# Side-chain replacements in a minibinder against a Kocuria VOC family protein

The target was a VOC family protein from Kocuria, possibly a single domain of it.

Target sequence: MARKTATSLWFDDNGLEAAEYYASVFEDCEITNVMTDPGGNPHTTEGQVLVVDFRIGDQNIQIINGGPHFAVDEAVSVVLECDSQEEADRYYTELTREGSEAPCGWCKDKFGLSWQIVPPGVNELFMLEDRAAAKRAVEAMMTMTRLDASVMQRAAAGDPA

Starting binder sequence: RRPSRATLAAMLHYLAHEMLRFMRENGLSESQFGEPDVMALQRAAARRIVDYFFDNVLPLMLR

Every structure and outcome here reflects a computational prediction of the interface, not a laboratory measurement.

## The binder's N-terminal loop

The R2->S mutation was predicted to spare affinity for the target. In the starting binder, R2 formed salt bridges with the target's E81 and E124 and lay against its N123. The short, uncharged serine only grazed E124. The salt bridges apparently contributed little, as is common for exposed ion pairs on a flexible terminus. The starting binder remained the best design so far.

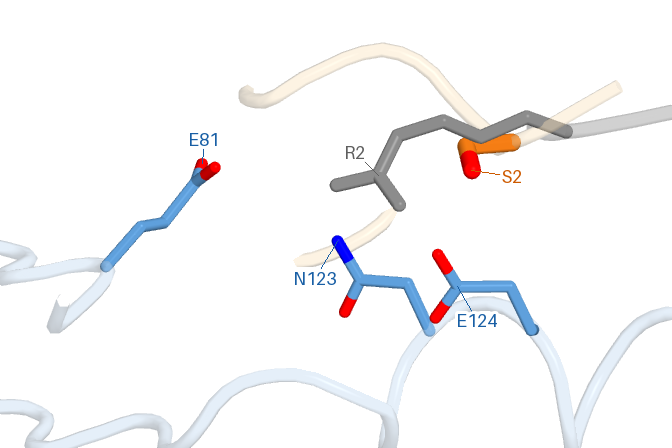
R2->S near the target's E81, N123 and E124, with the old side chain in gray, the new one in orange and target residues in blue. In every panel, a dashed line is a polar contact in that particular model; the description keeps to bonds found in a majority of the models.

In terms of predicted binding, R2->K was neither a gain nor a loss relative to the starting binder. Lysine preserved the positive charge and reached the target's N123 and E124, but reproduced neither salt bridge. Like the serine mutant, it suggested that this loop position was tolerant. R2 was retained.

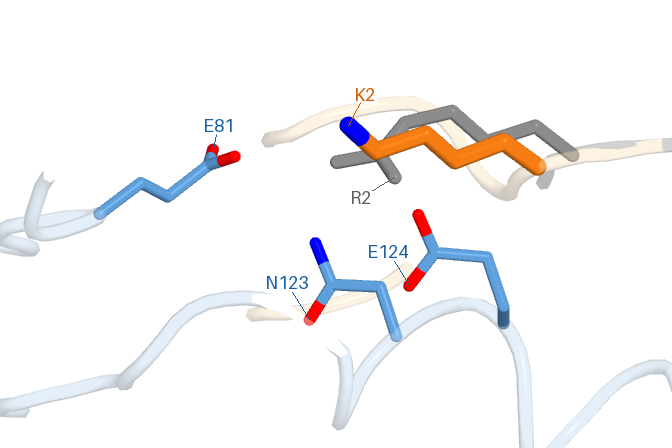
R2->K with the target's E81, N123 and E124.

## Helical positions facing the target's M142, N123 and T143

The A46->F replacement was computed to be affinity-reducing. A46, in the binder's helix 2, sat against the target's M142, whereas the phenylalanine mutant could not be placed on the target with confidence. No new contacts could therefore be interpreted, but a plausible inference was that a space suited to a methyl group could not take an aromatic ring. Alanine was kept.

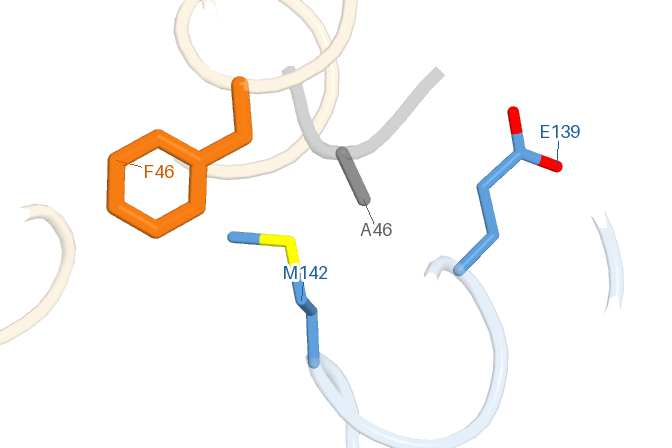
A46->F with the target's E139 and M142.

According to the prediction, L8->F probably left the binder holding the target more tightly. In helix 1, L8 had contacted the target's N123, and phenylalanine kept that contact while extending to M127. Elsewhere, the binder's R5 settled against the target's E81, and R2 drew away from N123. The broad ring likely helped by covering the nonpolar methionine side chain. This mutant became the best design so far.

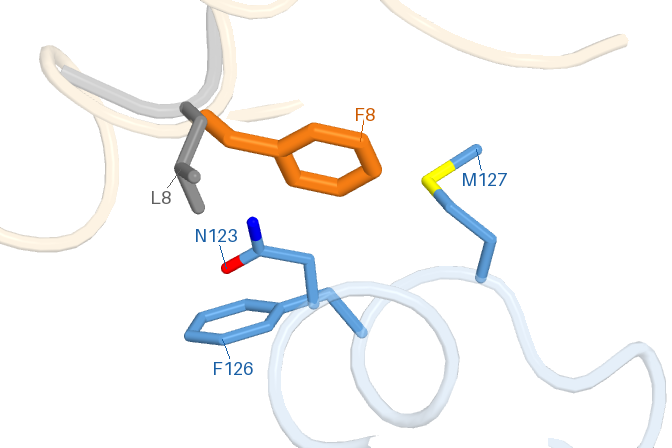
L8->F with the target's N123, F126 and M127.

The R43->Y mutation was predicted to compromise affinity severely. R43, in helix 2, had only brushed the target's T143, yet with tyrosine in its place no reliable binding arrangement emerged. So faint a contact did not explain so large a loss, although a rigid ring may have been harder to accommodate than a flexible chain. The replacement was discarded.

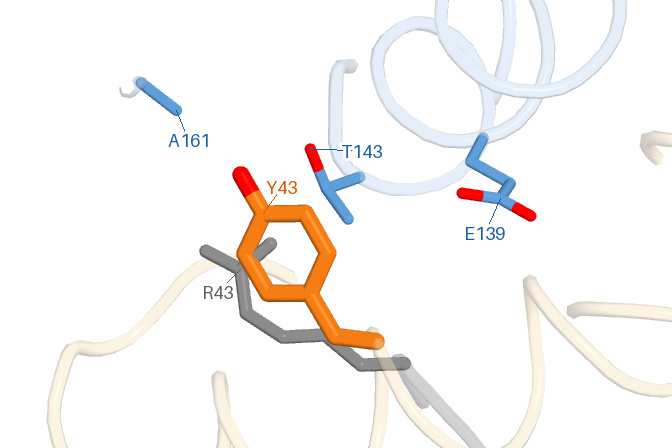
R43->Y with the target's E139, T143 and A161.

## The surface around the target's F126 and V138

For predicted binding, F54->W was a step backward from the best design so far, which carried L8->F alone. F54, in helix 2, rested against the target's R131, A134, K135 and V138. Tryptophan gave up R131 and reached F126, and the contacts of helix 1 changed as well. The binder's P3 and T7 met the target's F126, F8 exchanged M127 for V122, and L15 lost F126 and M141. The larger ring seemed to have disturbed the seating of both helices, and F54 stayed.

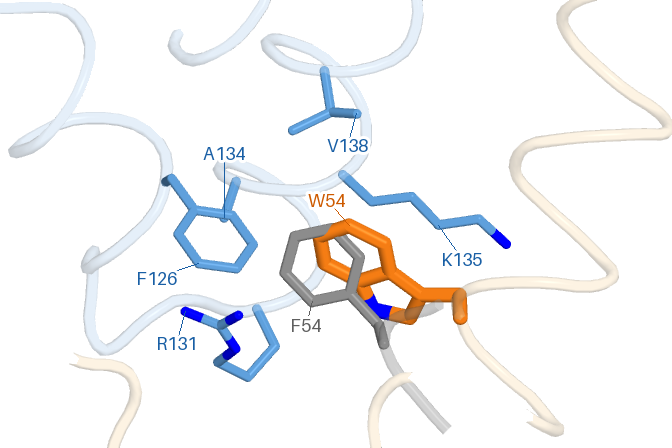
F54->W with the target's F126, R131, A134, K135 and V138.

L58->P was classed as affinity-reducing in the prediction. L58, late in helix 2, had lightly touched the target's F126, while proline made no consistent contact. The binder's F53 also lost F126 and R5 no longer leaned on E81, although F8 picked up the target's V122 and F126. Proline lacks a backbone amide hydrogen and tends to bend helices, so the cost may have come from distorting this segment. It was not carried forward.

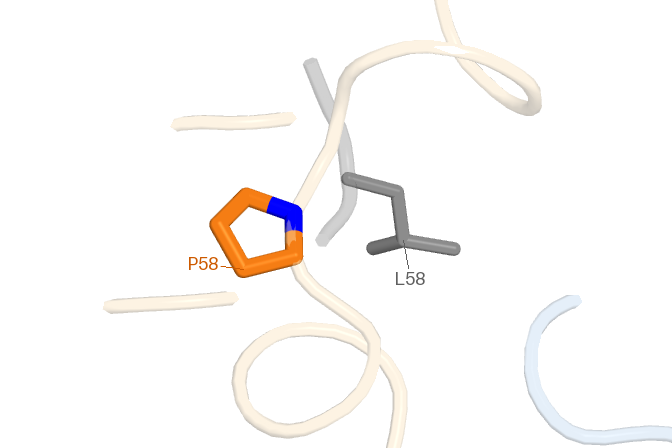
L58->P, with the previous binder overlaid on the new pose and no target residue near enough to be drawn.

L15->S was expected to leave the binder holding the target less tightly. From the middle of helix 1, L15 spanned the target's hydrophobic F126, M141 and M142, of which serine reached only M142. The binder's F8 gained F126 and M11 gained V138, but F8 and L62 both lost M127, and R5 no longer rested on E81. A small polar group probably left this nonpolar patch poorly filled. Leucine was retained.

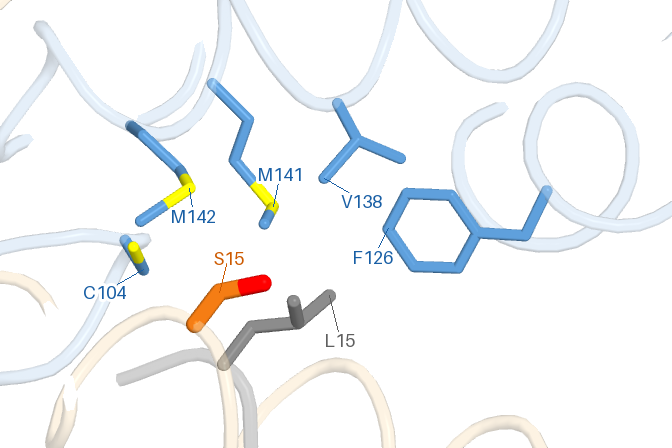
L15->S with the target's C104, F126, V138, M141 and M142.

The L12->M mutation had little effect on predicted affinity. In the best design so far, L12 of helix 1 lay against the target's F126, and methionine added M141. Meanwhile, the binder's R5 and A16 lost their close fit with the target's E81 and C104, respectively. The added nonpolar contact was either too modest to matter or offset by these losses, and the replacement was not adopted.

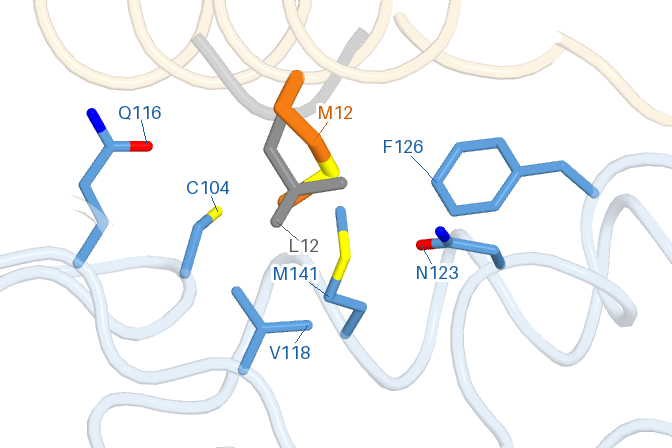
L12->M with the target's C104, Q116, V118, N123, F126 and M141.

In terms of modelled binding, L58->M was a large improvement over the best design so far. Where leucine had merely skimmed the target's F126, methionine fitted against both F126 and M127, with no contacts gained or lost elsewhere. Its longer, unbranched side chain could presumably reach this hydrophobic pair while, unlike proline, supporting the helix. The best design so far now carried L8->F + L58->M.

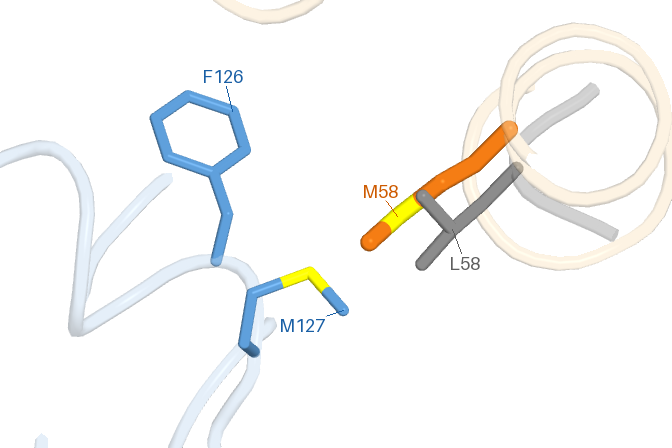
L58->M with the target's F126 and M127.

The computed effect of V50->A was strongly affinity-reducing. V50, in helix 2, nestled among the target's K135, V138 and E139, and alanine retained only V138. New contacts in helix 1, of the binder's F8, L12 and L15 with the target's F126, M141 and V138, respectively, did not compensate. Valine's methyl groups had likely covered the aliphatic stems of the charged residues as well as V138, so trimming them would have left a gap. V50 was kept.

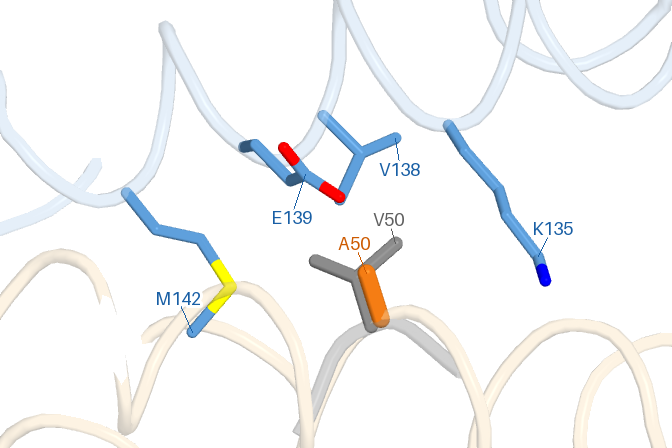
V50->A with the target's K135, V138, E139 and M142.

By prediction, L12->R probably left the binder gripping the target more tightly. Arginine preserved leucine's contact with the target's F126, added V118 and M141, and formed a hydrogen bond to N123. The binder's A16 lost the target's W106, and M19 lost P103. Methionine had also reached M141 without benefit, albeit before L58->M was introduced, so the gain more likely came from V118 and the hydrogen bond. Arginine suited such a mixed site, having a hydrocarbon stem for the nonpolar residues and a polar tip for asparagine. L8->F + L12->R + L58->M became the best design so far.

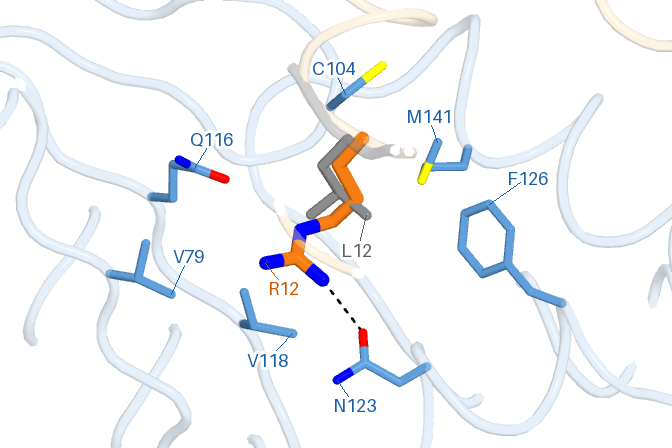
L12->R with the target's V79, C104, Q116, V118, N123, F126 and M141.

The F53->L mutation was predicted to weaken affinity for the target. F53, in helix 2, lay against the target's F126, which leucine scarcely reached. The binder's M58 also lost F126, L62 lost M127 and L15 lost M141. The binder's V50 gained M142 and D55 formed a salt bridge with K135, but these did not make up the difference. The ring appeared both to contact F126 and to help position the hydrophobic side chains around it, and it was retained.

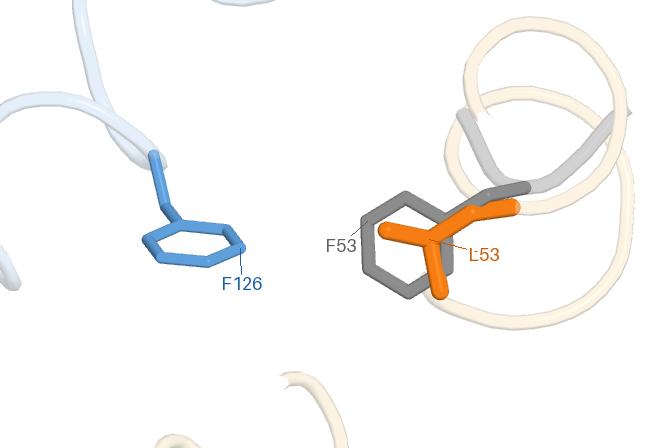
F53->L with the target's F126.

## Helix 2 beside the target's K135 and T143

In predicted binding, D51->R was level with the best design so far. The binder's D51 formed a salt bridge with the target's K135 but also sat near the like-charged E139. Arginine made no lasting contact with the target. The attraction and repulsion may have roughly cancelled, or both may have been weak in solvent. D51 stayed in place.

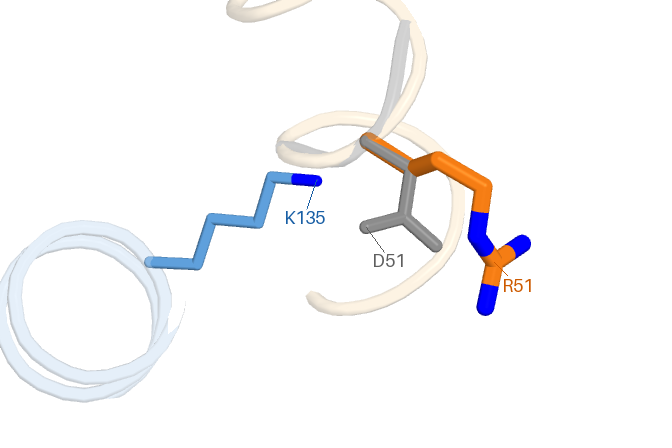
D51->R with the target's K135.

R43->Q was computed to be affinity-neutral. Glutamine, like the binder's original arginine, made only glancing contact with the target's T143. A positive charge was thus apparently unnecessary at this position, which made loss of charge an unlikely explanation for the tyrosine result. The replacement was not taken up.

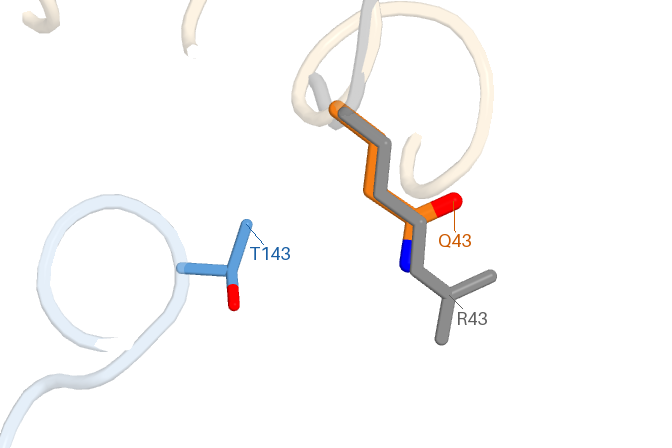
R43->Q with the target's T143.

R43->K was expected to leave the binder holding the target about as tightly as before. Lysine, too, only brushed the target's T143. Across the mutants at this position, flexible polar side chains appeared interchangeable, whereas the aromatic one, tested on an earlier design, was poorly tolerated. R43 was kept.

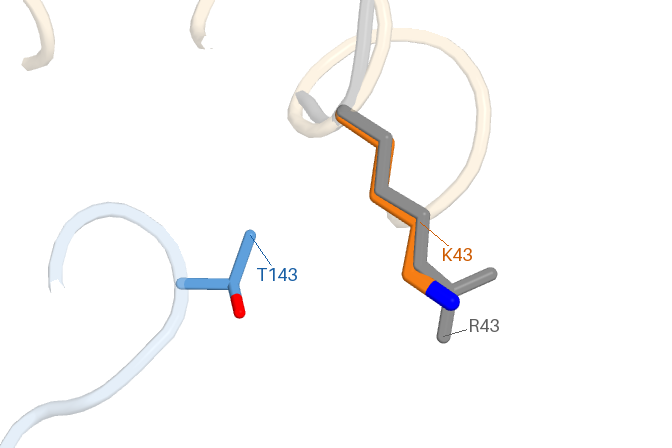
R43->K with the target's T143.

## What the predictions favored at this interface

The best design overall carried L8->F + L12->R + L58->M. Its interface was modelled with confidence, and it was predicted to bind far better than the starting binder.

Final binder sequence: RRPSRATFAAMRHYLAHEMLRFMRENGLSESQFGEPDVMALQRAAARRIVDYFFDNVMPLMLR

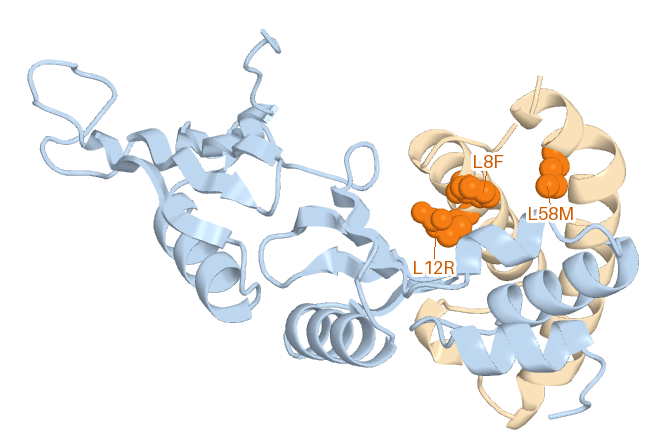
The final complex, with the target in pale blue, the binder in pale orange and the side chains that differ from the start as orange spheres.

The predictions favored close nonpolar coverage of the target's helical residues F126, M127, V138, M141 and M142. On the binder's helix 1, this meant an aromatic ring at position 8 to reach M127, leucine at 15, and at 12 a long side chain able to lie along the hydrophobic surface and hydrogen-bond to N123. On helix 2, it meant alanine at 46, valine at 50, phenylalanine at 53 and 54, and methionine at 58, which gave the largest predicted gain. The binder's F33 also contacted the target's P103 and T143 to T145, but was never varied.

Charge at binder positions 2, 43 and 51 mattered little to predicted affinity, and the salt bridges at 2 and 51 appeared dispensable. The predictions argued against shrinking the side chains at 15, 50 or 53, placing aromatic rings at 43 or 46, enlarging 54 to tryptophan, and introducing proline at 58.